# Editing a minibinder against a streptococcal integrase

The target is a tyrosine-type recombinase/integrase from Streptococcus, possibly a single domain of it.

Target sequence: MNEYTSLIECAGQNIRYHSYVIIYLIAGTDIRFAEALGLTWNDISFENKIIDVNKIYNYNTTFDFVPTKNTSSVRKIPIYDYTVKLMKDYKEKCWIENNQNRVFASD

Starting binder: SMSDRELYSRLDRIAARVERVGDHAGAELLRAAAQQIVDLGSGYFVRRAVRKIIEQFPLLPAARRLLEEALRIVEEYLQ

Here is the predicted structure of the unmutated complex.
Amino acid sequence: MNEYTSLIECAGQNIRYHSYVIIYLIAGTDIRFAEALGLTWNDISFENKIIDVNKIYNYNTTFDFVPTKNTSSVRKIPIYDYTVKLMKDYKEKCWIENNQNRVFASD
Amino acid sequence: SMSDRELYSRLDRIAARVERVGDHAGAELLRAAAQQIVDLGSGYFVRRAVRKIIEQFPLLPAARRLLEEALRIVEEYLQ
Repeated sequence: MNEYTSLIECAGQNIRYHSYVIIYLIAGTDIRFAEALGLTWNDISFENKIIDVNKIYNYNTTFDFVPTKNTSSVRKIPIYDYTVKLMKDYKEKCWIENNQNRVFASD
Repeated sequence: SMSDRELYSRLDRIAARVERVGDHAGAELLRAAAQQIVDLGSGYFVRRAVRKIIEQFPLLPAARRLLEEALRIVEEYLQ
């Protein structure tokens, strides 16, 4: 068993798995926090290793999706194999279904 | 030079300070960034993560200063 995973918990107080995955994603790609928070599972192709960035989520006030007004903000971002693995593991083990189908919904 | 263990420890202590000023989400994000050095050994990814938190997350003012301190520590590690 990998001892490093004992510090990362689905709902623990130390490091939540979704926080770990979102940080890894933003450090390895050109996406913004608001764009990552706006991701739904429909935006992700594990087979093609691509994330479709097309909206943000307002995490300060309205707590809802905000469509992008600018076509240069709509883009497809390639992701690494390890990122795919982390996201799949997160989806299988820790993701809590929500009515917006958001990947990184906080509770 | 600074070791991976020392970098992690220093960032974890800053995260505790971020928690004490009341920025619980900022502290968790910093801890998640710091975990990357343990798991990947890449100060480069940690620096990018900390920069993104500072630039894009609505940190409390005191937490922002602490995250800027964390960034300087990561930059020291990378030299």

Every structure and binding outcome here comes from computation, and none has been measured.

## Step 1: I53N/Q56T

Both edits fall on binder helix 3. Ile53 rests against target Ile23 and Phe33, while Gln56 lies on target Arg32 and Phe33 and hydrogen-bonds to the latter's backbone. With I53N/Q56T installed, the design is predicted to be a far poorer binder than the start, which remains the incumbent. No reliable pose emerges. Asparagine probably suits the hydrophobic patch badly, and threonine may be too short to reach the backbone.

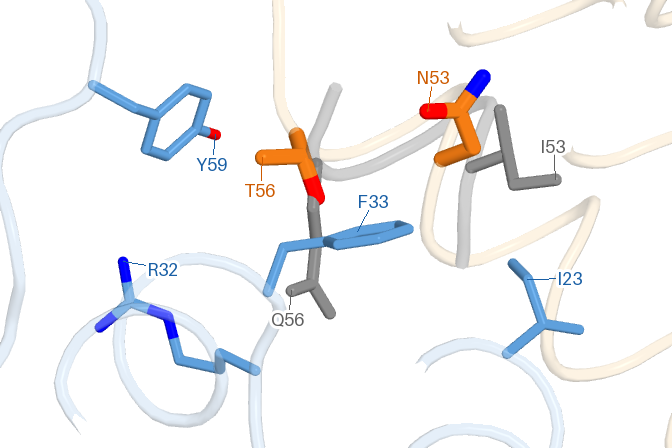
I53N/Q56T overlaid on the incumbent's pose near target Ile23, Arg32 and Phe33, with old side chains gray, new ones orange and target residues blue. These views use one predicted model apiece and draw its polar contacts as dashes; some don't hold up in repeat predictions, and the text doesn't count them.

## Step 2: Q36H/A49R

Gln36, on binder helix 2, leans on target Tyr24, and Ala49, on helix 3, just grazes target Ile23 and Ala27. The pair makes modelled binding far worse, and the binder cannot be placed with confidence. I suspect arginine is too large and too charged for alanine's nonpolar niche, though the histidine may contribute.

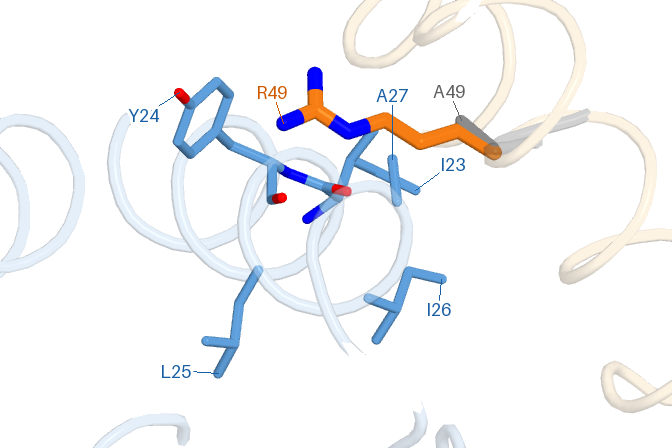
A49R overlaid on the incumbent's pose beside target Ile23, Tyr24 and Ala27.

## Step 3: A32I/R48K

Binder Ala32 sits against target Ile23. Binder Arg48 covers target Ala27 and hydrogen-bonds to the backbone there and at Thr29. For this variant, predicted association is strongly disfavored relative to the incumbent, with no dependable pose. Branched isoleucine may crowd the target helix, and lysine keeps the charge but lacks the guanidinium group that can bridge carbonyls.

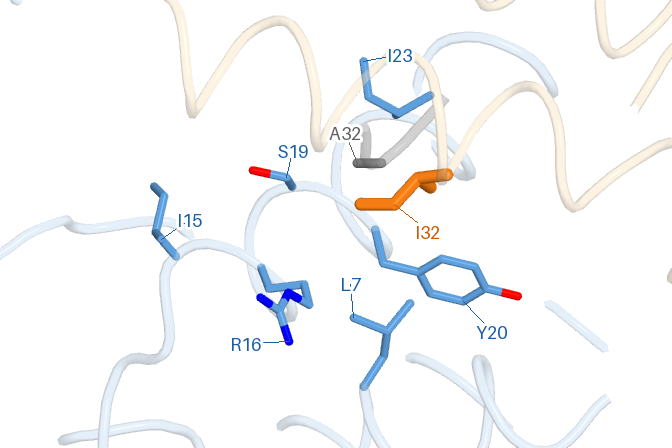
A32I among target Ser19, Tyr20 and Ile23.

## Step 4: A32M/K52L

Binder Ala32, on target Ile23, now changes alongside Lys52, which lies against target Ile26 and hydrogen-bonds to the backbone of Ile26, Thr29 and Ile31. The computed call is that binding is sharply down. The pose is uncertain, but leucine's side chain cannot donate those bonds, and methionine may overfill the space at position 32.

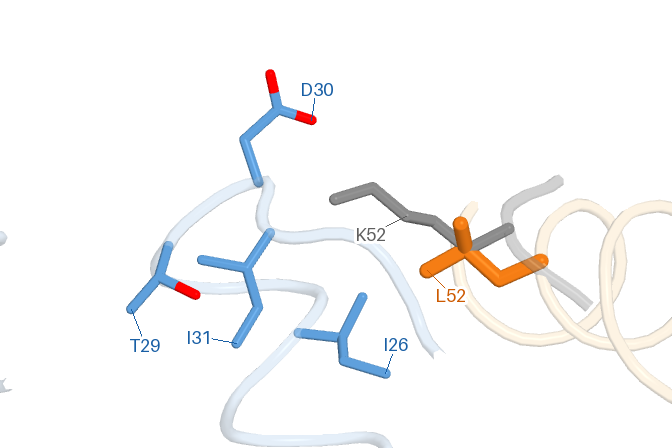
K52L beside target Ile26, Thr29, Asp30 and Ile31.

## Step 5: E28R/A49R

Binder Glu28 forms a salt bridge with target Arg16 and hydrogen-bonds to its backbone and to Ser19. Binder Ala49 skims target Ile23 and Ala27. With both arginines installed, the binder is expected to be far inferior, and it finds no convincing pose. Charge repulsion from target Arg16 and crowding at binder position 49 are both plausible.

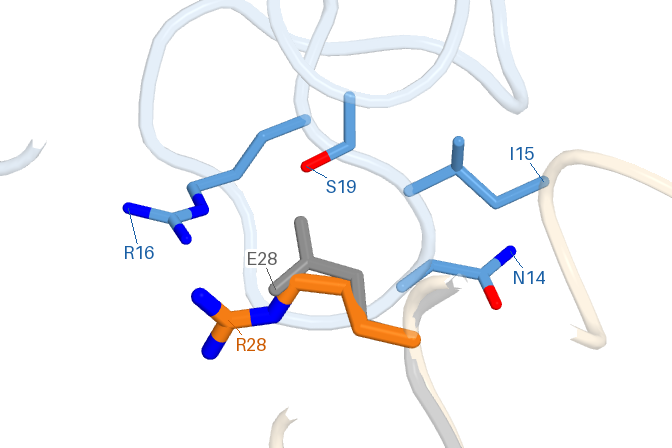
E28R overlaid on the incumbent's pose near target Arg16 and Ser19.

## Step 6: Q36L/A49K

These edits replace binder Gln36, against target Tyr24, and binder Ala49, at the fringe of target Ile23 and Ala27. Together they make predicted binding far weaker, leaving no trustworthy complex. Leucine seems a reasonable neighbor for a tyrosine ring, so my suspicion falls on another long cation at position 49.

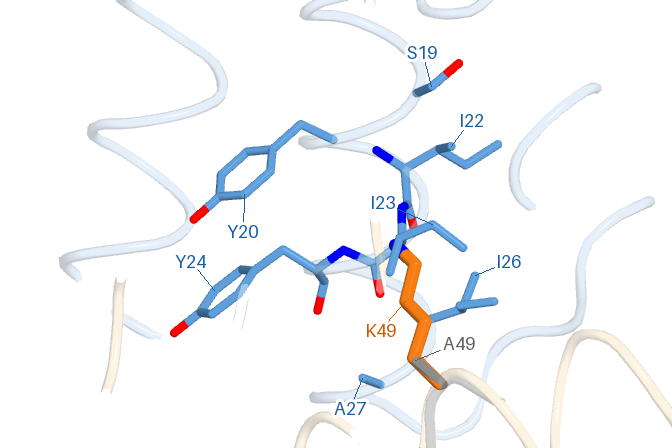
A49K overlaid on the incumbent's pose near target Ile23, Ile26 and Ala27.

## Step 7: E28R/Q35R

On binder helix 2, Glu28 engages target Arg16 and Ser19, and Gln35 lies across target Ile15 and Tyr20. For the binder carrying E28R/Q35R, modelled association is disfavored relative to the incumbent. There is no firm pose to inspect, but added positive charge near target Arg16 is a likely liability.

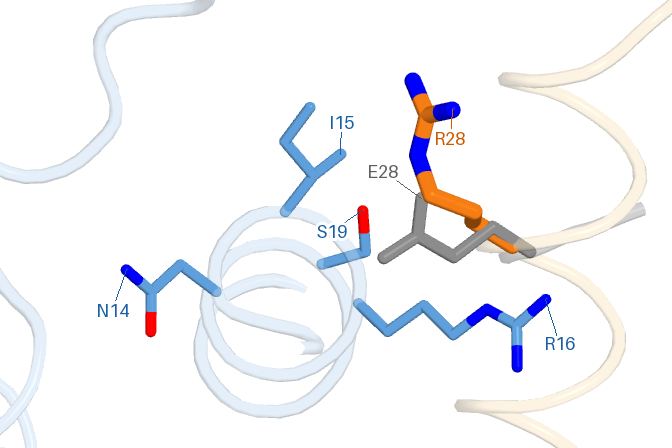
E28R with target Asn14, Ile15, Arg16 and Ser19.

## Step 8: L40M/A49L

Binder Leu40 contacts target Tyr24 and Tyr82, and binder Ala49 brushes target Ile23 and Ala27. Here the prediction is that binding falls steeply, with the binder's placement unresolved. Leucine carries no charge, so bulk alone may be the trouble at position 49, although the methionine's effect cannot be separated out.

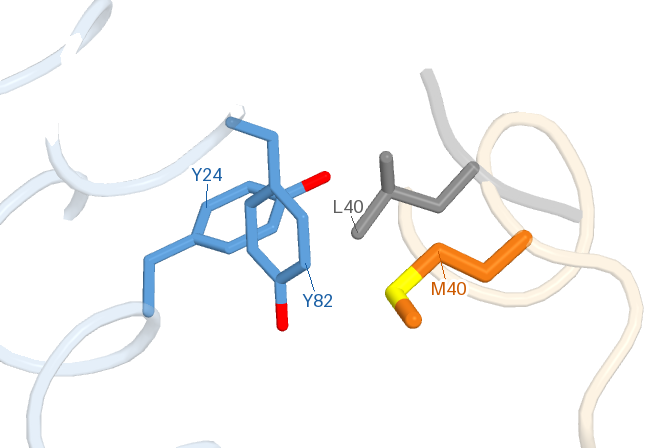
L40M beside target Tyr24 and Tyr82.

## Step 9: V38L/D39L

Late in binder helix 2, Val38 touches target Tyr4 and Asp39 hydrogen-bonds to target Tyr20. With both leucines installed, the design is predicted to be an inferior binder. Neither keeps a consistent target contact. Binder Arg31 also slips off target Ile15, and binder Gln36 and Leu40 leave target Tyr24. Losing the aspartate's polar anchor may loosen this whole stretch of helix.

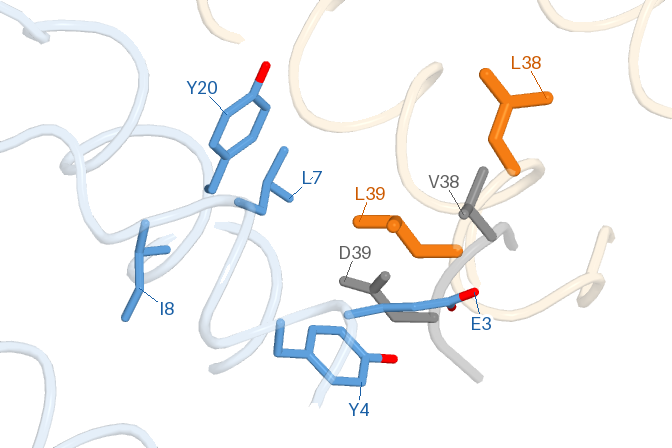
V38L/D39L near target Tyr4, Leu7 and Tyr20.

## Step 10: R31H/A33Q

Binder Arg31 lies along target Ile15 and hydrogen-bonds to the backbone of Asn14, while binder Ala33 only just reaches target Ile23. The edits make computed binding far worse, and no credible pose remains. Histidine probably lacks arginine's reach, and glutamine may push a polar group against a hydrophobic surface.

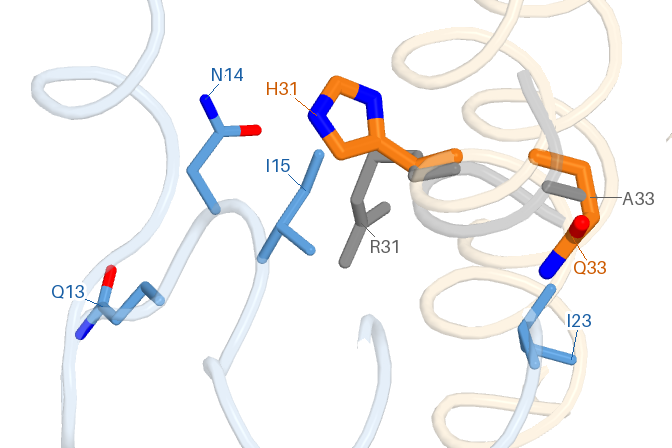
R31H/A33Q overlaid on the incumbent's pose near target Asn14, Ile15 and Ile23.

## Step 11: F45E/A49M

On binder helix 3, Phe45 covers target Ala27 and Gly28, and Ala49, a turn along, lightly meets target Ile23 and Ala27. For this variant, association is predicted to be heavily disfavored, and the docking is uncertain. A carboxylate is probably a poor substitute for a ring on this nonpolar patch, and position 49 again has extra bulk to accommodate.

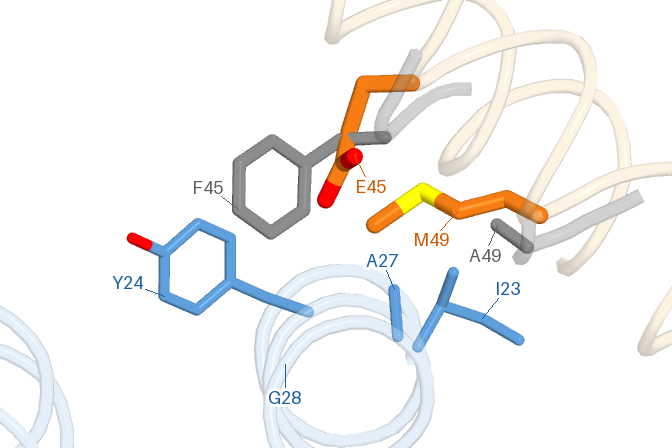
F45E/A49M with target Ile23, Tyr24, Ala27 and Gly28.

## Step 12: Q36I/F57Y

Binder Gln36 rests on target Tyr24. Phe57, in the loop after binder helix 3, makes only glancing contact with target Phe33 and Tyr59. The computed call is that binding is up, and Q36I/F57Y becomes the incumbent.

Ile36 stays on target Tyr24, and Tyr57 now settles against target Phe33. Binder Glu28 loses its hold on target Arg16, salt bridge included. Better packing on the target's aromatic rings may outweigh that loss, but neither edit can take the credit alone.

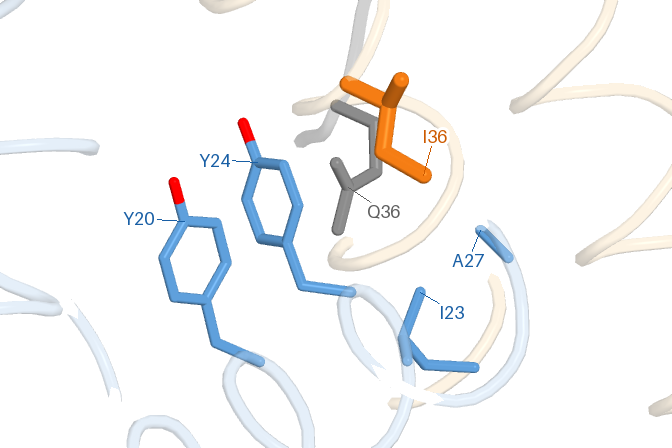
Q36I among target Tyr20, Ile23, Tyr24 and Ala27.

## Step 13: L29T/I53D

In the new incumbent, binder Leu29 and Ile53 converge on target Ile23 and Phe33, with Leu29 also touching target Ser19. With L29T/I53D installed, the binder is expected to prove far inferior. No reliable pose survives. As in step 1, polar replacements probably disrupt a hydrophobic cluster, and burying aspartate would be especially costly.

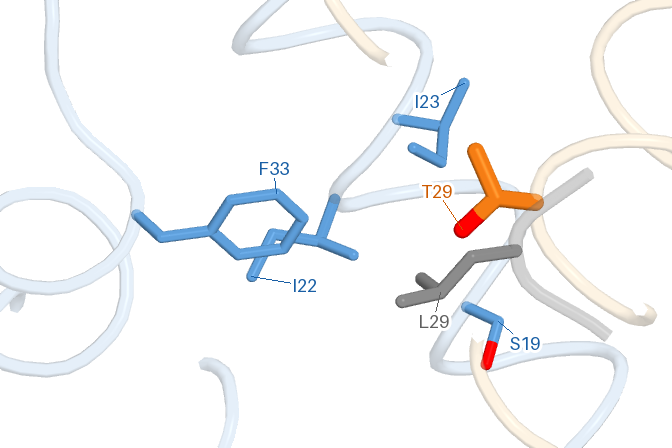
L29T overlaid on the incumbent's pose near target Ser19, Ile22, Ile23 and Phe33.

## Step 14: F45V/R48A

Binder Phe45 now touches target Ala27 and Tyr80, and binder Arg48 lies over target Ala27, hydrogen-bonding to its backbone. Shortening both makes modelled binding far worse. Val45 retains only target Ala27, and Ala48 has no persistent partner. The likely cost is less covered surface together with the lost backbone bond at the end of the target helix.

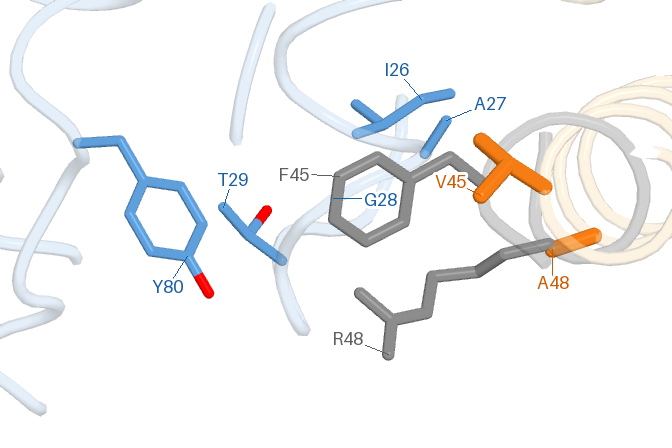
F45V/R48A near target Ala27, Thr29 and Tyr80.

## Step 15: L40E/Q56M

Binder Leu40 sits against target Tyr24 and Tyr82. Binder Gln56 contacts target Arg32 and Phe33 and bonds to the Phe33 backbone. For the binder carrying L40E/Q56M, predicted association is strongly disfavored relative to the incumbent.

Met56 preserves the packing but not the hydrogen bond. Glu40 touches and hydrogen-bonds to target Tyr24 but leaves Tyr82, and binder Ile36 and Asp39 lose target Tyr24. Binder Phe45 picks up that ring and Glu28 regains its salt bridge to target Arg16, yet these gains apparently cannot offset the missing backbone bond and a charge among aromatics.

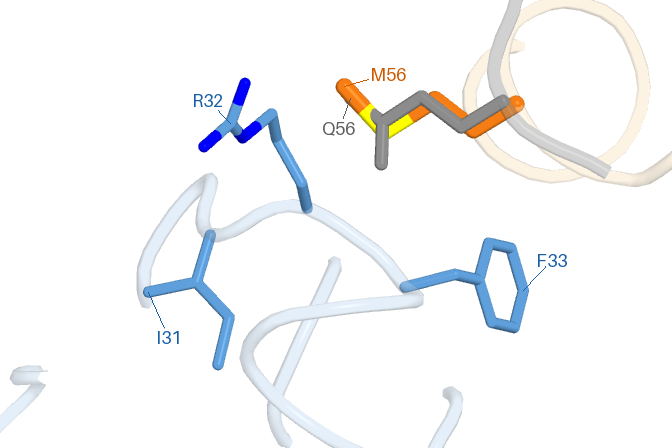
Q56M beside target Ile31, Arg32 and Phe33.

## Step 16: I36A/E68R

Binder Ile36 lies on target Tyr24, whereas Glu68, on binder helix 4, has no regular target contact. The prediction here is that binding is down. Ala36 still reaches Tyr24, Arg68 stays unengaged, and binder Phe45 trades target Tyr80 for Tyr24. Alanine probably fills the space less well, though an indirect effect of the charge reversal is possible.

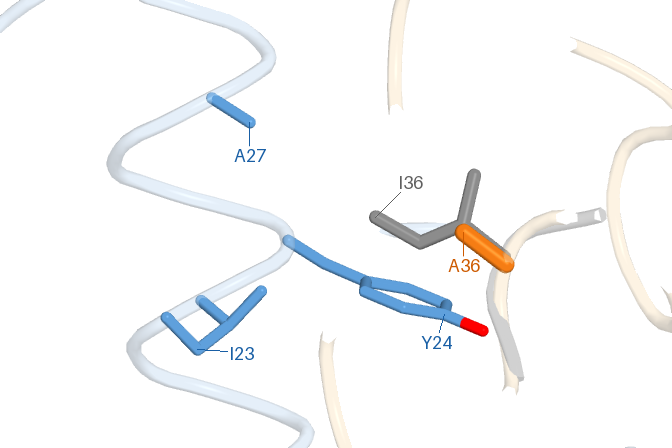
I36A with target Ile23, Tyr24 and Ala27.

## Step 17: I36E/Y57F

Binder Ile36, against target Tyr24, becomes glutamate, and binder Tyr57, against target Phe33, reverts to phenylalanine. With these installed, the design is predicted to be a far weaker binder, and it has no well-defined pose. It differs from the start, which does dock, only by glutamate in place of Gln36. That suggests negative charge is unwelcome at this position.

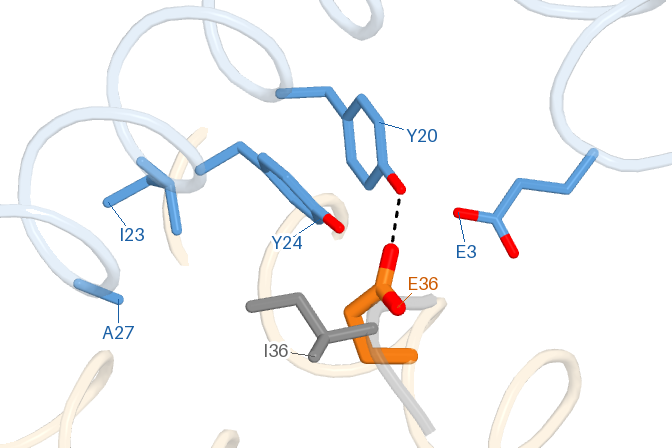
I36E among target Tyr20, Ile23 and Tyr24.

## Step 18: Y8L/A32M

Tyr8, on binder helix 1, makes no lasting contact with the target, and binder Ala32 abuts target Ile23. The pair makes computed binding far worse, without a dependable complex. Each enlargement of Ala32 has accompanied a large predicted loss, which points to a tight fit, although replacing Tyr8 could also disturb the binder's fold.

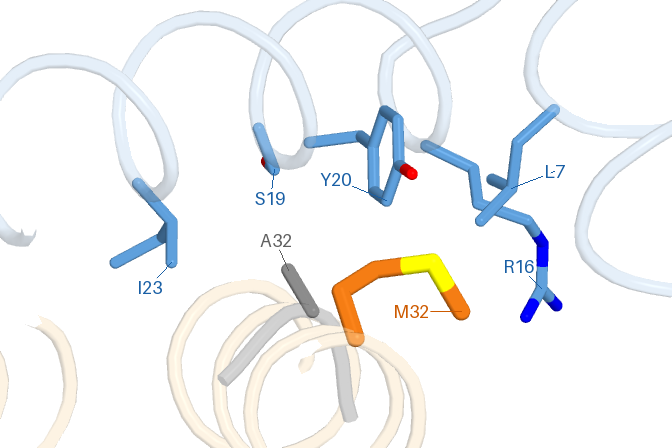
A32M overlaid on the incumbent's pose near target Ser19, Tyr20 and Ile23.

## Step 19: S9D/I37G

Neither Ser9, on binder helix 1, nor Ile37, on helix 2, touches the target consistently. For the binder carrying S9D/I37G, predicted association is favored over the incumbent, and both edits are kept.

The new residues do not engage the target either. Elsewhere, binder Glu28 leaves target Ile15 and recovers its packing, backbone hydrogen bond and salt bridge with target Arg16, while binder Asp39 lets go of target Tyr24. Helix 2 may have reseated, but direct contacts at the edited positions do not explain the result.

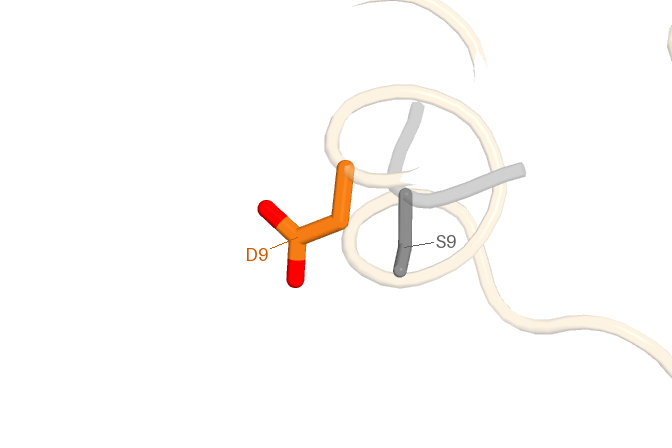
S9D, with no target residue close enough to be drawn.

## The resulting design

The best design overall carries S9D/Q36I/I37G/F57Y, from steps 12 and 19. It is predicted to bind far better than the start, and its interface is modelled with confidence.

Final binder: SMSDRELYDRLDRIAARVERVGDHAGAELLRAAAQIGVDLGSGYFVRRAVRKIIEQYPLLPAARRLLEEALRIVEEYLQ

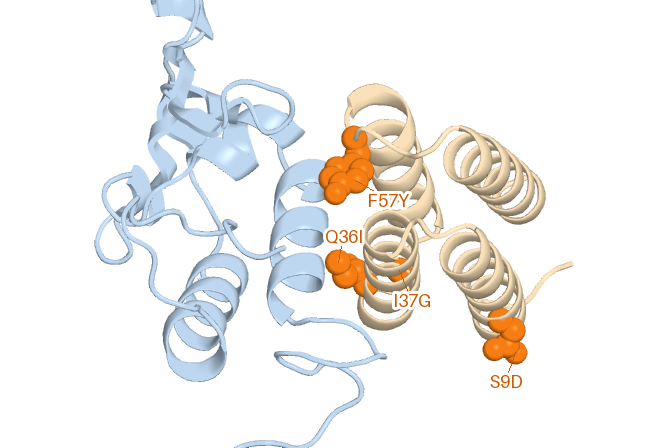
The whole final complex, with the target pale blue, the binder pale orange and side chains that differ from the start as orange spheres.

## What this target wants

The predictions favor a hydrophobic center built around target Ile23, Tyr24 and Phe33. Binder Leu29, Ala32, Ile36, Phe45 and Ile53 surround the isoleucine, with Ile36, Leu40 and Phe45 meeting the tyrosine, and Leu29 and Tyr57 meeting the phenylalanine. The favored pattern has sizeable aliphatic side chains at binder positions 29, 36, 40 and 53, aromatics at 45 and 57, and alanine at 32 and 49.

Around that center, the models favor polar side chains that reach specific partners, often backbone atoms. Binder Arg48, Lys52 and Gln56 bond to the target backbone between Ile26 and Phe33. Binder Glu28 pairs with target Arg16 and Ser19, and binder Asp39 with target Tyr20, while binder Arg31 and Gln35 cover target Ile15.

Because the edits come in pairs, these preferences are inferences. On that footing, the predictions argue against bulk at binder positions 32 and 49, positive charge at 28, polar or acidic residues in the hydrophobic center, and replacements that give up the hydrogen bonds at 39, 48, 52 and 56.